# Editing a helical minibinder against an ImmA/IrrE family metallo-endopeptidase

The binder covered a largely helical surface on an ImmA/IrrE family metallo-endopeptidase from Microbacteriaceae, along with the loops near its N-terminus. This surface mixed exposed aromatic side chains with charged and polar ones, and the 76-residue binder lay across it as two helices joined by a loop.

Target sequence: MTDNTVLDVDPRWASAPGVTIRRSLAARGLDAEDLADKLGVSDPDARRLLTGETSITADVAALLAELLGSTAAFWQTREAQYRESLHLLDADDLASRAPLKDMVKQGWLPEASSWKDTATSVLSFFDVEDSAEWERKWGSRLRETDFRGSPTYESQDVSVAAWLRQAELSTRNIRTETWSPAELRKAASELRGLSRVGNPEVFLPRAQRLLAEAGVALVLIKAAAGNRLSGAALRLEDGRRAIALTGRHLAEDHLWFTLFHEVGHLLLHGARDDFLDSLDADDIGDSAVEDQANDWARAALIPTGIDSLGNGRAQGPTRREILGFASDIGIAPGIVVGQLHHAGKLQPNQHRPLIRHYRWVGTSLGI

Starting binder: REERELRKALRRLARDFEEELQRLEELYKFISGDGGEEIREILLEEREELIRQYREEVRELRRRFRRRRRRRRRRR

In silico complex, binder last:
């Protein structure tokens, strides 16, 4: 026994019909061999019935009624209750790992009056029959992406899967053309110019429309508890692509960099399945593939680079120089500042007011 | 925090217990015919055993909680 023992309910029990059968046999002075004889089965088969390993069929229920009393309906109901109980306990175990409060708050799940309704709604949300199917569909998918957390992040996997599922569901509301990398390259040029609009209530719908022309559905899904992603590049089952953003950091430079990072994945790595990305320190997807997407995003946003800004001065470029440069190349000054911070050409506290910040307005962003 | 974990575990245990009790109660509606009174008595015995199991699980859960608290105090 370790000091880390969790205070869980153990056991989680559902009473098998065999409990009732054994007591009824004993009341009549009968044993499991007598049961096997009545049912016309082997002693091992009778024991499997008594443990609940095998089901009580209609024929067995009729024989139980003859041997032990009551009706076939009684024994069938006893069996049905047991199987329903096992199903609900399995669903409840899965639901207990999900970020239920956030899912309800954000409208992914309905409010429910009972734990049974909650557990059932989680299965429906993921479009799975049970936790085994959830593991095959979602658990294996997360292990096949660059989202390879340590075993200590098990609760995080259901939260990430819920976010991915919600992103997929949201793409169904977005009509797109057929996936075209060539059209995405064209869209990226127009997309960078939208940064100058400033107001996400205006630029996000326009970005969504531009990306849709390339077969890419853009969605913004707030991350629930346990999800530290900034965004994802996804391949949808219908052949389309998607970009999902969490809006985790509400800063202009972060949002636009994340968006272009995911476009980079679709253009450079689009033959692969999914990419789940975080811009935070210690992110899991640190690899040459991530470096390629970062380099692409930087160059796509500022094709000339920033090396010429502020040359020869210890303080870095001035506000006027940043504004003029951003105007000349047609992007938001906050994006320029963000790249200057990353390159070490500005201290982190320099020119922060040039970076716009957003806020959540319902399910989208505003100023 | 540790007390919140205990309360959560006790609530879940009580919830599961209430579900099993309700399931037993629903079975009475299906008792009829020859031998039905004997089955009714069997279900009453199952109910009493379920209550005994629940009480023991509550005691065990509280005992595990106390052991965990003592081990954490000794680590200092």
């Amino acid at each position: 026994m370790t000091d880390n023992t969790v205070l869980d309910v153990d056991p989680r029990w559902a009473s098998a019909p065999g409990v009732t059968i054994r007591r009824s046999l004993a009341a009549r002075g009968l044993d499991a061999e007598d049961l096997a004889d009545k049912l016309g089965v082997s002693d091992p088969d009778a024991r499997r019935l008594l443990t609940g390993e095998t089901s009580i069929t209609a024929d067995v229920a009729a024989l139980l009624a003859e041997l032990l009393g009551s009706t076939a309906a009684f024994w069938q109901t006893r069996e049905a209750q047991y199987r329903e109980s096992l199903h609900l306990l399995d669903a409840d175990d899965l639901a207990s790992r999900a970020p239920l409060k956030d899912m309800v708050k954000q409208g992914w799940l309905p409010e429910a009056s009972s734990w049974k309704d909650t557990a059932t709604s989680v299965l429906s949300f993921f479009d799975v029959e049970d936790s085994a199917e959830w593991e095959r569909k979602w658990g294996s998918r997360l292990r096949e992406t660059d989202f390879r957390g340590s075993p200590t992040y098990e609760s995080q996997d259901v939260s990430v899967a819920a976010w991915l599922r919600q992103a997929e569901l949201s793409t169904r509301n977005i009509r797109t053309e057929t996936w075209s990398p060539a059209e995405l390259r064209k869209a990226a040029s127009e997309l960078r110019g939208l940064s100058r609009v400033g107001n996400p209530e205006v630029f996000l719908p326009r970005a969504q429309r531009l990306l849709a022309e390339a077969g890419v559905a853009l969605v913004l899904i707030k991350a629930a508890a346990g999800n530290r992603l900034s965004g994802a590049a996804l391949r949808l089952e219908d052949g389309r692509r998607a970009i999902a953003l969490t809006g985790r950091h509400l800063a202009e430079d972060h949002l636009w960099f994340t968006l272009f990072h995911e476009v980079g994945h679709l253009l450079l790595h689009g033959a692969r399945d999914d990419f789940l990305d975080s811009l935070d320190a210690d992110d899991i997807g640190d690899s040459a593939v991530e470096d390629q997407a970062n380099d692409w995003a930087r160059a796509a946003l500022i094709p000339t680079g920033i090396d010429s800004l502020g040359n020869g001065r210890a303080q870095g470029p001035t506000r006027r120089e940043i504004l003029g440069f951003a105007s000349d190349i047609g992007i938001a000054p906050g994006i320029v500042v963000g790249q200057l911070h990353h390159a070490g050409k500005l201290q982190p506290n320099q020119h922060r007011p040039l970076i716009r910040h957003y806020r959540w307005v319902g399910t989208s962003l505003g100023i | 925090r540790e007390e919140r974990e205990l309360r959560k575990a006790l609530r879940r245990l009580a919830r599961d217990f209430e579900e099993e009790l309700q399931r037993l109660e629903e079975l009475y509606k299906f008792i009829s015919g020859d031998g039905g009174e004997e089955i009714r008595e069997i279900l009453l015995e199952e109910r009493e055993e379920l209550i005994r199991q629940y009480r023991e699980e509550v005691r065990e859960l509280r005992r595990r909680f106390r052991r965990r608290r003592r081990r954490r105090r000794r680590r200092r």

All structures and binding outcomes here came from a predictive model, and none was measured. Each step edited the binder and was compared with the parent sequence, the best design up to that point.

## Step 1: Glu5Gln + Phe65Tyr

Binder Glu5, in the first helix, grazed target Leu7, and Phe65, in the second, packed against it. The pair was predicted to be neutral and was not kept. Neither new residue held a steady contact, suggesting that this peripheral packing contributed little.

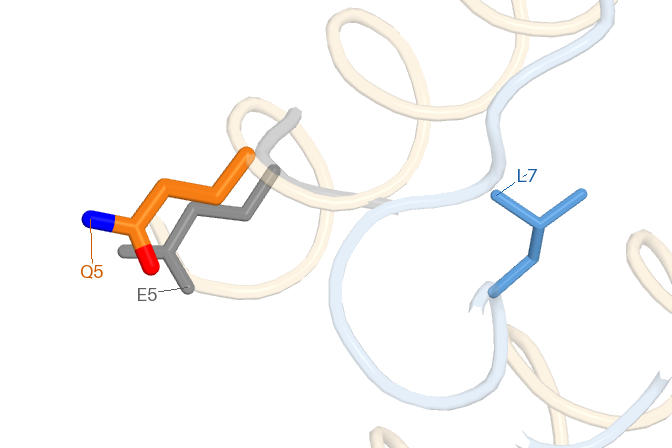
Glu5Gln beside target Leu7, with the old side chain gray, the new one orange and target residues blue. Dashes in these pictures mark polar contacts in a single prediction; the text follows the consensus of the predictions, so the two can differ.

## Step 2: Arg15Met + Arg72Asn

In the first helix, Arg15 formed a salt bridge with target Asp92 and packed on Trp115, but also sat near the target's Arg12. Arg72, in the second, had no stable partner. Computed binding held level, and the parent sequence stayed. Met15 only brushed target Ser113, Asn72 remained free, and other binder residues gained contacts with target Pro11 and Trp13. Relief of charge repulsion may have offset the lost bridge.

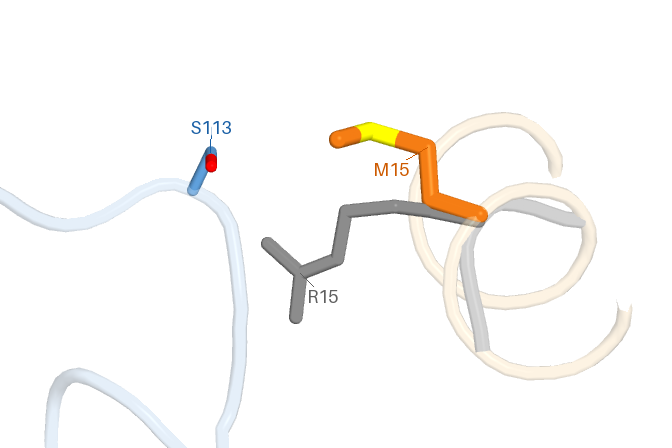
Arg15Met near target Ser113, with the old binder laid onto the new pose.

## Step 3: Glu19Lys + Glu46Gly

First-helix Glu19 packed on target Trp115 and Lys116, pairing with the lysine's charge. Second-helix Glu46 packed on target Val19, Thr20 and Arg23, hydrogen-bonded to the backbone and side chain of Thr20, and formed a salt bridge with Arg78.

Computed binding went down sharply, and the edits were discarded. Lys19 found new partners in target Ser114 and Asp117, whereas Gly46 held nothing. Losing the Glu46 network was a likely cause, and glycine also tends to destabilize helices, but the two edits were not separated.

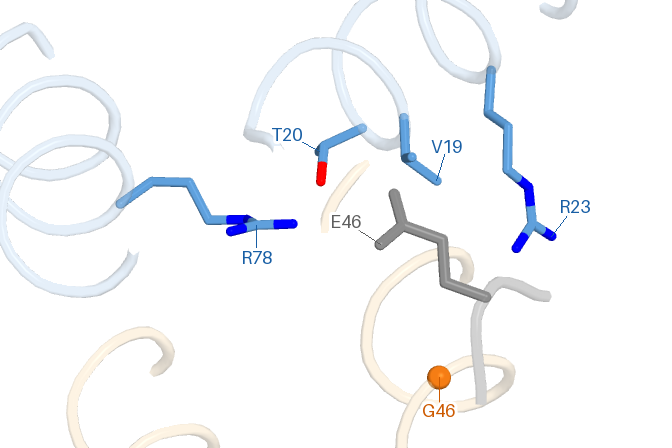
Glu46Gly with target Val19, Thr20, Arg23 and Arg78.

## Step 4: Arg15Ala + Arg23Asn

Arg15 contacted target Asp92 and Trp115, while binder Arg23, further along the first helix, packed on target Gln81 and made a backbone hydrogen bond with it. The prediction was neutral, so neither edit was retained. Ala15 lost its contacts, again suggesting that this arginine was dispensable. Asn23 preserved both interactions with Gln81, which apparently did not require a long, charged side chain.

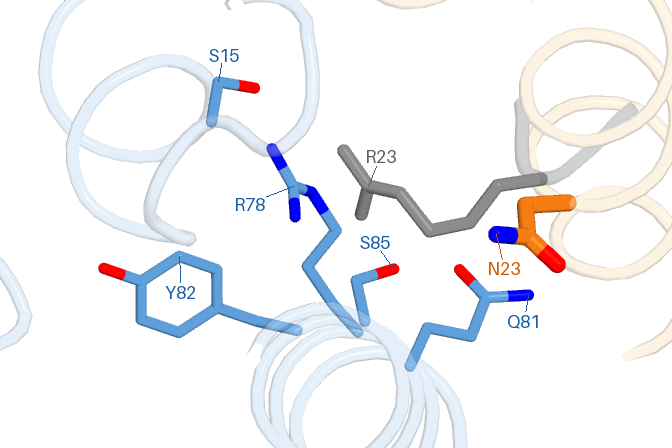
Arg23Asn among target Ser15, Arg78, Gln81, Tyr82 and Ser85.

## Step 5: Glu26Lys + Leu27Phe

Late in the first helix, Glu26 skimmed target Gln81, and Leu27 nestled among target Phe74, Thr77, Arg78 and Gln81. This combination was predicted to be strongly deleterious and was dropped.

Lys26 made no lasting contact. Phe27 reached the same four residues as leucine, but backbone hydrogen bonds from binder Arg23 to target Gln81 and binder Phe30 to target Ser70 disappeared. The larger ring may have wedged the helix away, although the charge reversal at 26 could also have contributed.

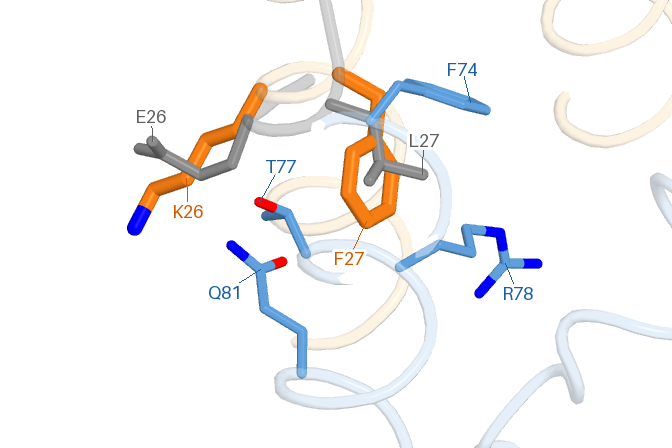
Leu27Phe and Glu26Lys against target Phe74, Thr77, Arg78 and Gln81.

## Step 6: Glu19Ala + Arg68Lys

Glu19 lay against target Trp115 and Lys116, and second-helix Arg68 lightly touched target Val6 and Leu7. Computed binding was essentially unchanged, leaving the parent sequence in place. Ala19 scarcely reached its former partners, and Lys68 had none. The salt bridge to Lys116 thus seemed expendable, pointing toward Glu46Gly in step 3, though lysine at 19 might have carried its own cost.

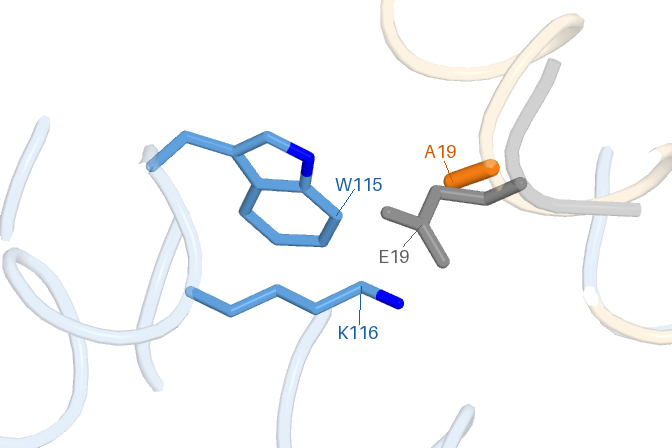
Glu19Ala beside target Trp115 and Lys116.

## Step 7: Arg23Asn + Asp34Arg

Binder Arg23 rested on target Gln81, and Asp34, in the connecting loop, shared a backbone-to-backbone hydrogen bond with target Ser70. Computed binding went up, and both edits entered the parent sequence.

Asn23 kept the Gln81 contacts and added a hydrogen bond to target Ser85, a good match for a short amide. Arg34 retained the backbone bond. Because Arg23Asn had been neutral alongside Arg15Ala, the gain might have involved the loop's altered charge or the continued presence of Arg15; neither edit could be credited alone.

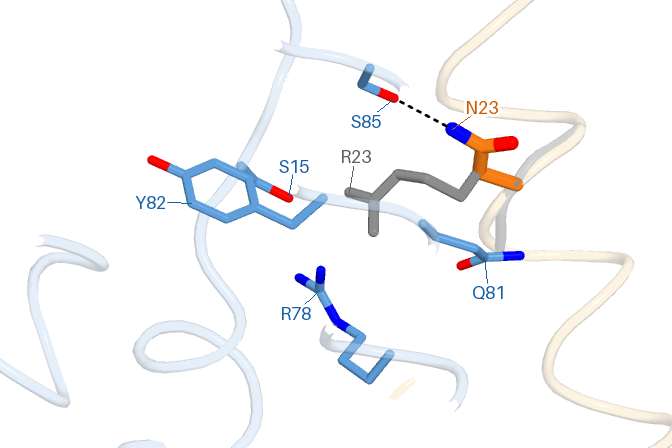
Arg23Asn with target Ser15, Arg78, Gln81, Tyr82 and Ser85.

## Step 8: Glu20Leu + Arg34Lys

First-helix Glu20 packed on target Trp13 and Ala14 and hydrogen-bonded to the backbone of Ser15. Arg34 held the backbone of target Ser70. The edits were predicted to be neutral and were set aside. Leu20 kept the packing without the hydrogen bond, and binder Asn23 lost its bond to target Ser85. Lys34 preserved both the positive charge and the backbone link, which plausibly made it an easy substitute.

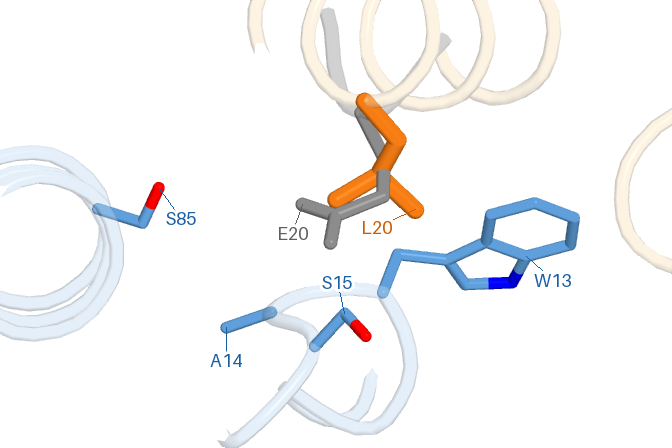
Glu20Leu near target Trp13, Ala14, Ser15 and Ser85.

## Step 9: Leu43Val + Arg71Leu

In the second helix, Leu43 packed on target Phe74, while Arg71 had no consistent contact. Computed binding stayed about the same, as did the parent sequence. Val43 still reached Phe74 and Leu71 remained unengaged, so a smaller hydrophobic side chain appeared sufficient at 43.

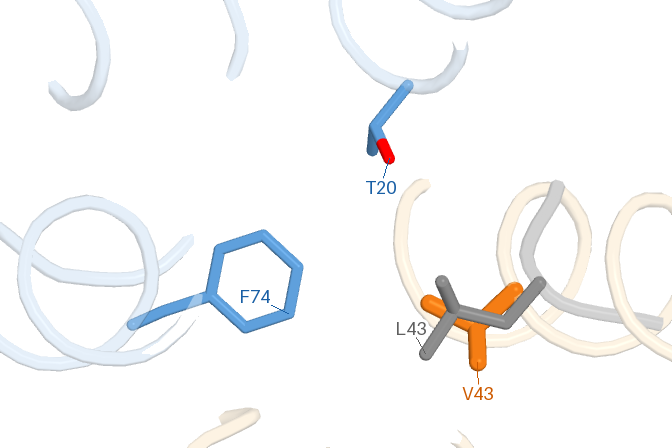
Leu43Val with target Thr20 and Phe74.

## Step 10: Arg12Ser + Glu20Tyr

Binder Arg12, in the first helix, only grazed target Asp92 and Asp93, while Glu20 engaged target Trp13, Ala14 and Ser15. Computed binding went down steeply, and the pair was rejected.

Ser12 just reached target Val9, and Tyr20 made glancing contacts with target Pro11, Trp13, Ala14 and Ser85. Since leucine had been tolerated at 20, the lost hydrogen bond was an unlikely sole explanation. A poorly seated ring, or the removal of positive charge near two aspartates, could have been responsible.

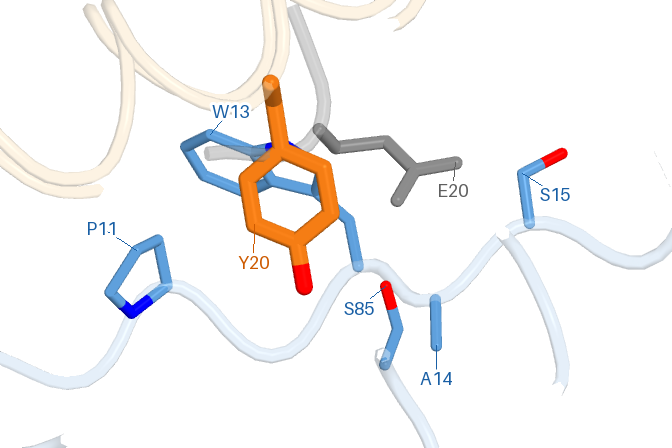
Glu20Tyr among target Pro11, Trp13, Ala14, Ser15 and Ser85.

## Step 11: Glu46Ser + Gln53His

Glu46 held its network around target Thr20 and Arg78, and Gln53, two turns along the same helix, packed on target Trp13. The predicted effect was severely deleterious, and the edits were abandoned. The model could not place this variant with confidence, so its contacts could not be read. Both variants that shortened Glu46 had now fared badly, suggesting that its reach and carboxylate mattered, although His53 may have shared the blame.

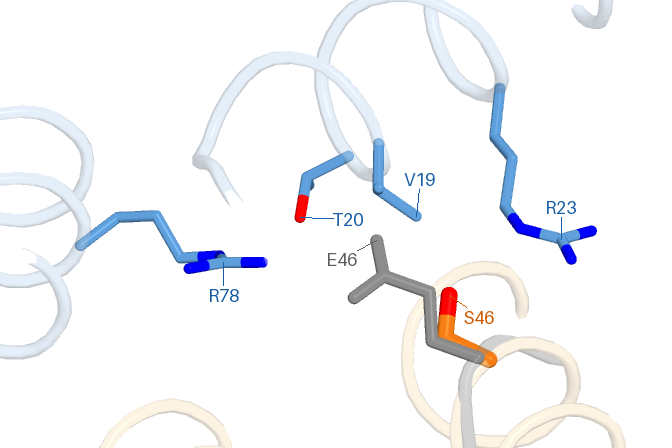
Glu46Ser with target Val19, Thr20, Arg23 and Arg78, the variant laid onto the earlier design's pose.

## Step 12: Ser32His + Arg68Leu

Loop residue Ser32 brushed target Ser70 and Thr71, and Arg68 packed on target Leu7. Computed binding barely moved, and nothing was carried forward. His32 made a backbone hydrogen bond with Ser70, while Leu68 shifted to target Thr5. The target's N-terminal segment seemed to accept varied partners without rewarding them.

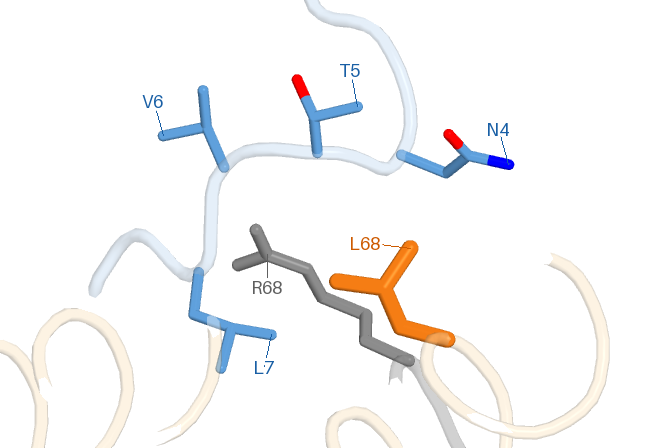
Arg68Leu alongside target Asn4, Thr5, Val6 and Leu7.

## Step 13: Asp16Val + Phe30Ile

In the first helix, Asp16 lay on target Trp13, and Phe30 on target Phe74 and Thr77. The pair came out neutral in the prediction and was not adopted. Val16 added packing on target Leu89, and Ile30 kept both partners, suggesting that position 30 did not need an aromatic ring. Contacts lost elsewhere, with target Lys116 and Arg28, may have cancelled any gain.

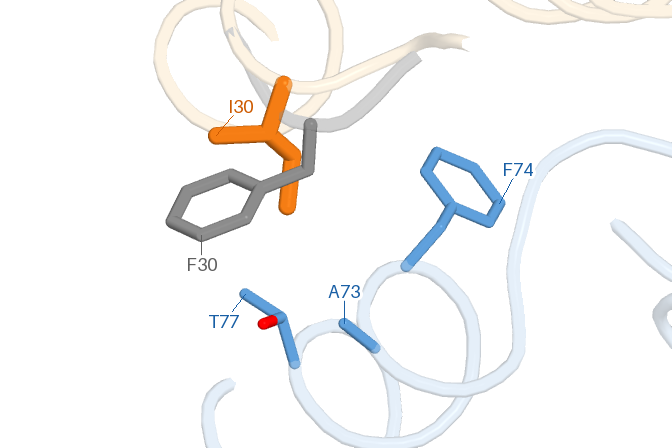
Phe30Ile against target Ala73, Phe74 and Thr77.

## Step 14: Leu50Phe + Arg68Tyr

Along the second helix, Leu50 packed on target Trp13 and Arg68 on target Leu7. Computed binding showed no clear change, so the parent sequence stood. Phe50 reached target Ser15 as well as Trp13, while Tyr68 merely skimmed target Asp3 and Asn4. Binder Glu46 lost its bond to the backbone of target Thr20, so the ring at 50 apparently fitted but brought no net advantage.

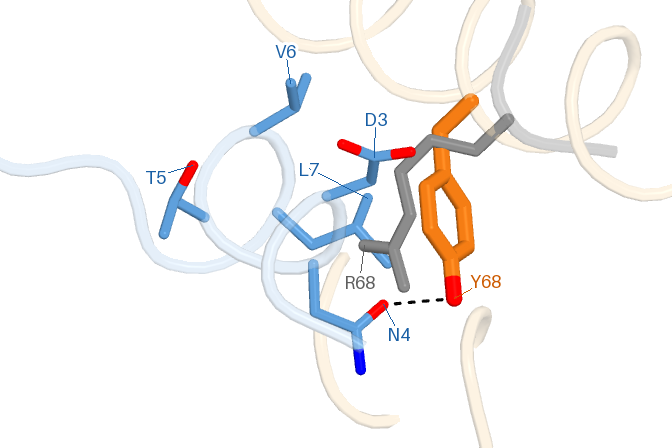
Arg68Tyr near target Asp3, Asn4, Thr5, Val6 and Leu7.

## Step 15: Asp16Ala + Gln53Arg

Asp16 and Gln53 packed on target Trp13 from opposite helices. These edits were predicted to be beneficial, and both were kept.

Ala16 packed on target Trp13 and Leu89, while Arg53 packed on Trp13 and hydrogen-bonded to its backbone. Binder Glu57 also gained a hydrogen bond to this tryptophan. Helix-favoring alanine may have suited the nonpolar patch better than aspartate, but valine had reached Leu89 without a net gain, so Arg53 may have mattered too. Binder Glu46 lost its salt bridge to target Arg78, implying that its other contacts were the more important ones.

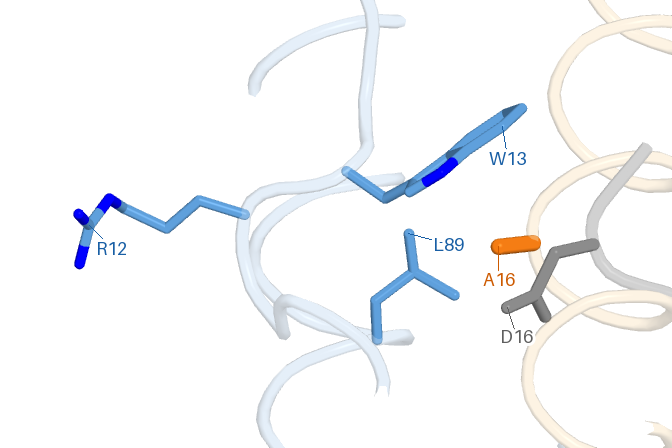
Asp16Ala with target Arg12, Trp13 and Leu89.

## The final design

The best design carried Asp16Ala + Arg23Asn + Asp34Arg + Gln53Arg. Its computed binding was far above that of the starting binder, and its interface was modelled with confidence.

Final binder: REERELRKALRRLARAFEEELQNLEELYKFISGRGGEEIREILLEEREELIRRYREEVRELRRRFRRRRRRRRRRR

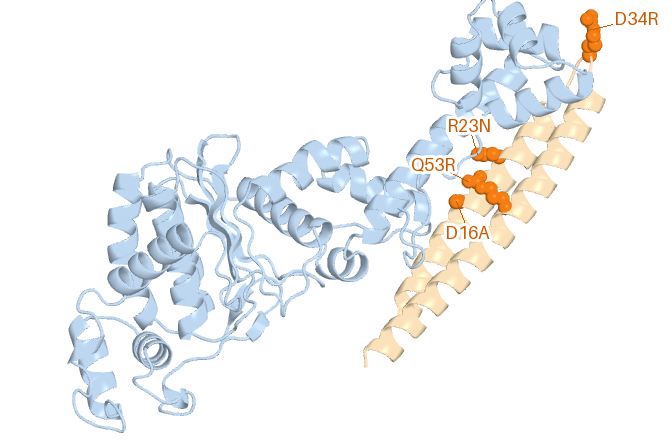
The whole final complex, with the target pale blue, the binder pale orange and side chains that differ from the start as orange spheres.

## What this target wants from a binder

The predictions favored three main contact areas. Target Trp13 was enclosed by binder Leu13, Ala16, Phe17, Glu20, Leu50, Arg53 and Glu57, with a small nonpolar residue at 16 and a long hydrogen-bond donor at 53 favored together. Target Phe74 was covered by hydrophobic side chains at binder positions 27, 30, 31, 39 and 43, with smaller replacements tolerated at 30 and 43. Target Thr20 was held by binder Glu46, whose length and hydrogen bonds appeared worth preserving.

A short amide at binder position 23 and a positive residue at 34 were favored as a pair, and binder Arg12 ended up bridging target Asp8 and Asp93. Binder positions 15, 65 and 68 were permissive, and 19 accepted alanine.

The predictions argued most consistently against shortening Glu46. They also cautioned against aromatic rings at 20 and 27, although each was tried only with a second edit (Arg12Ser and Glu26Lys, respectively) that may have shared the cost.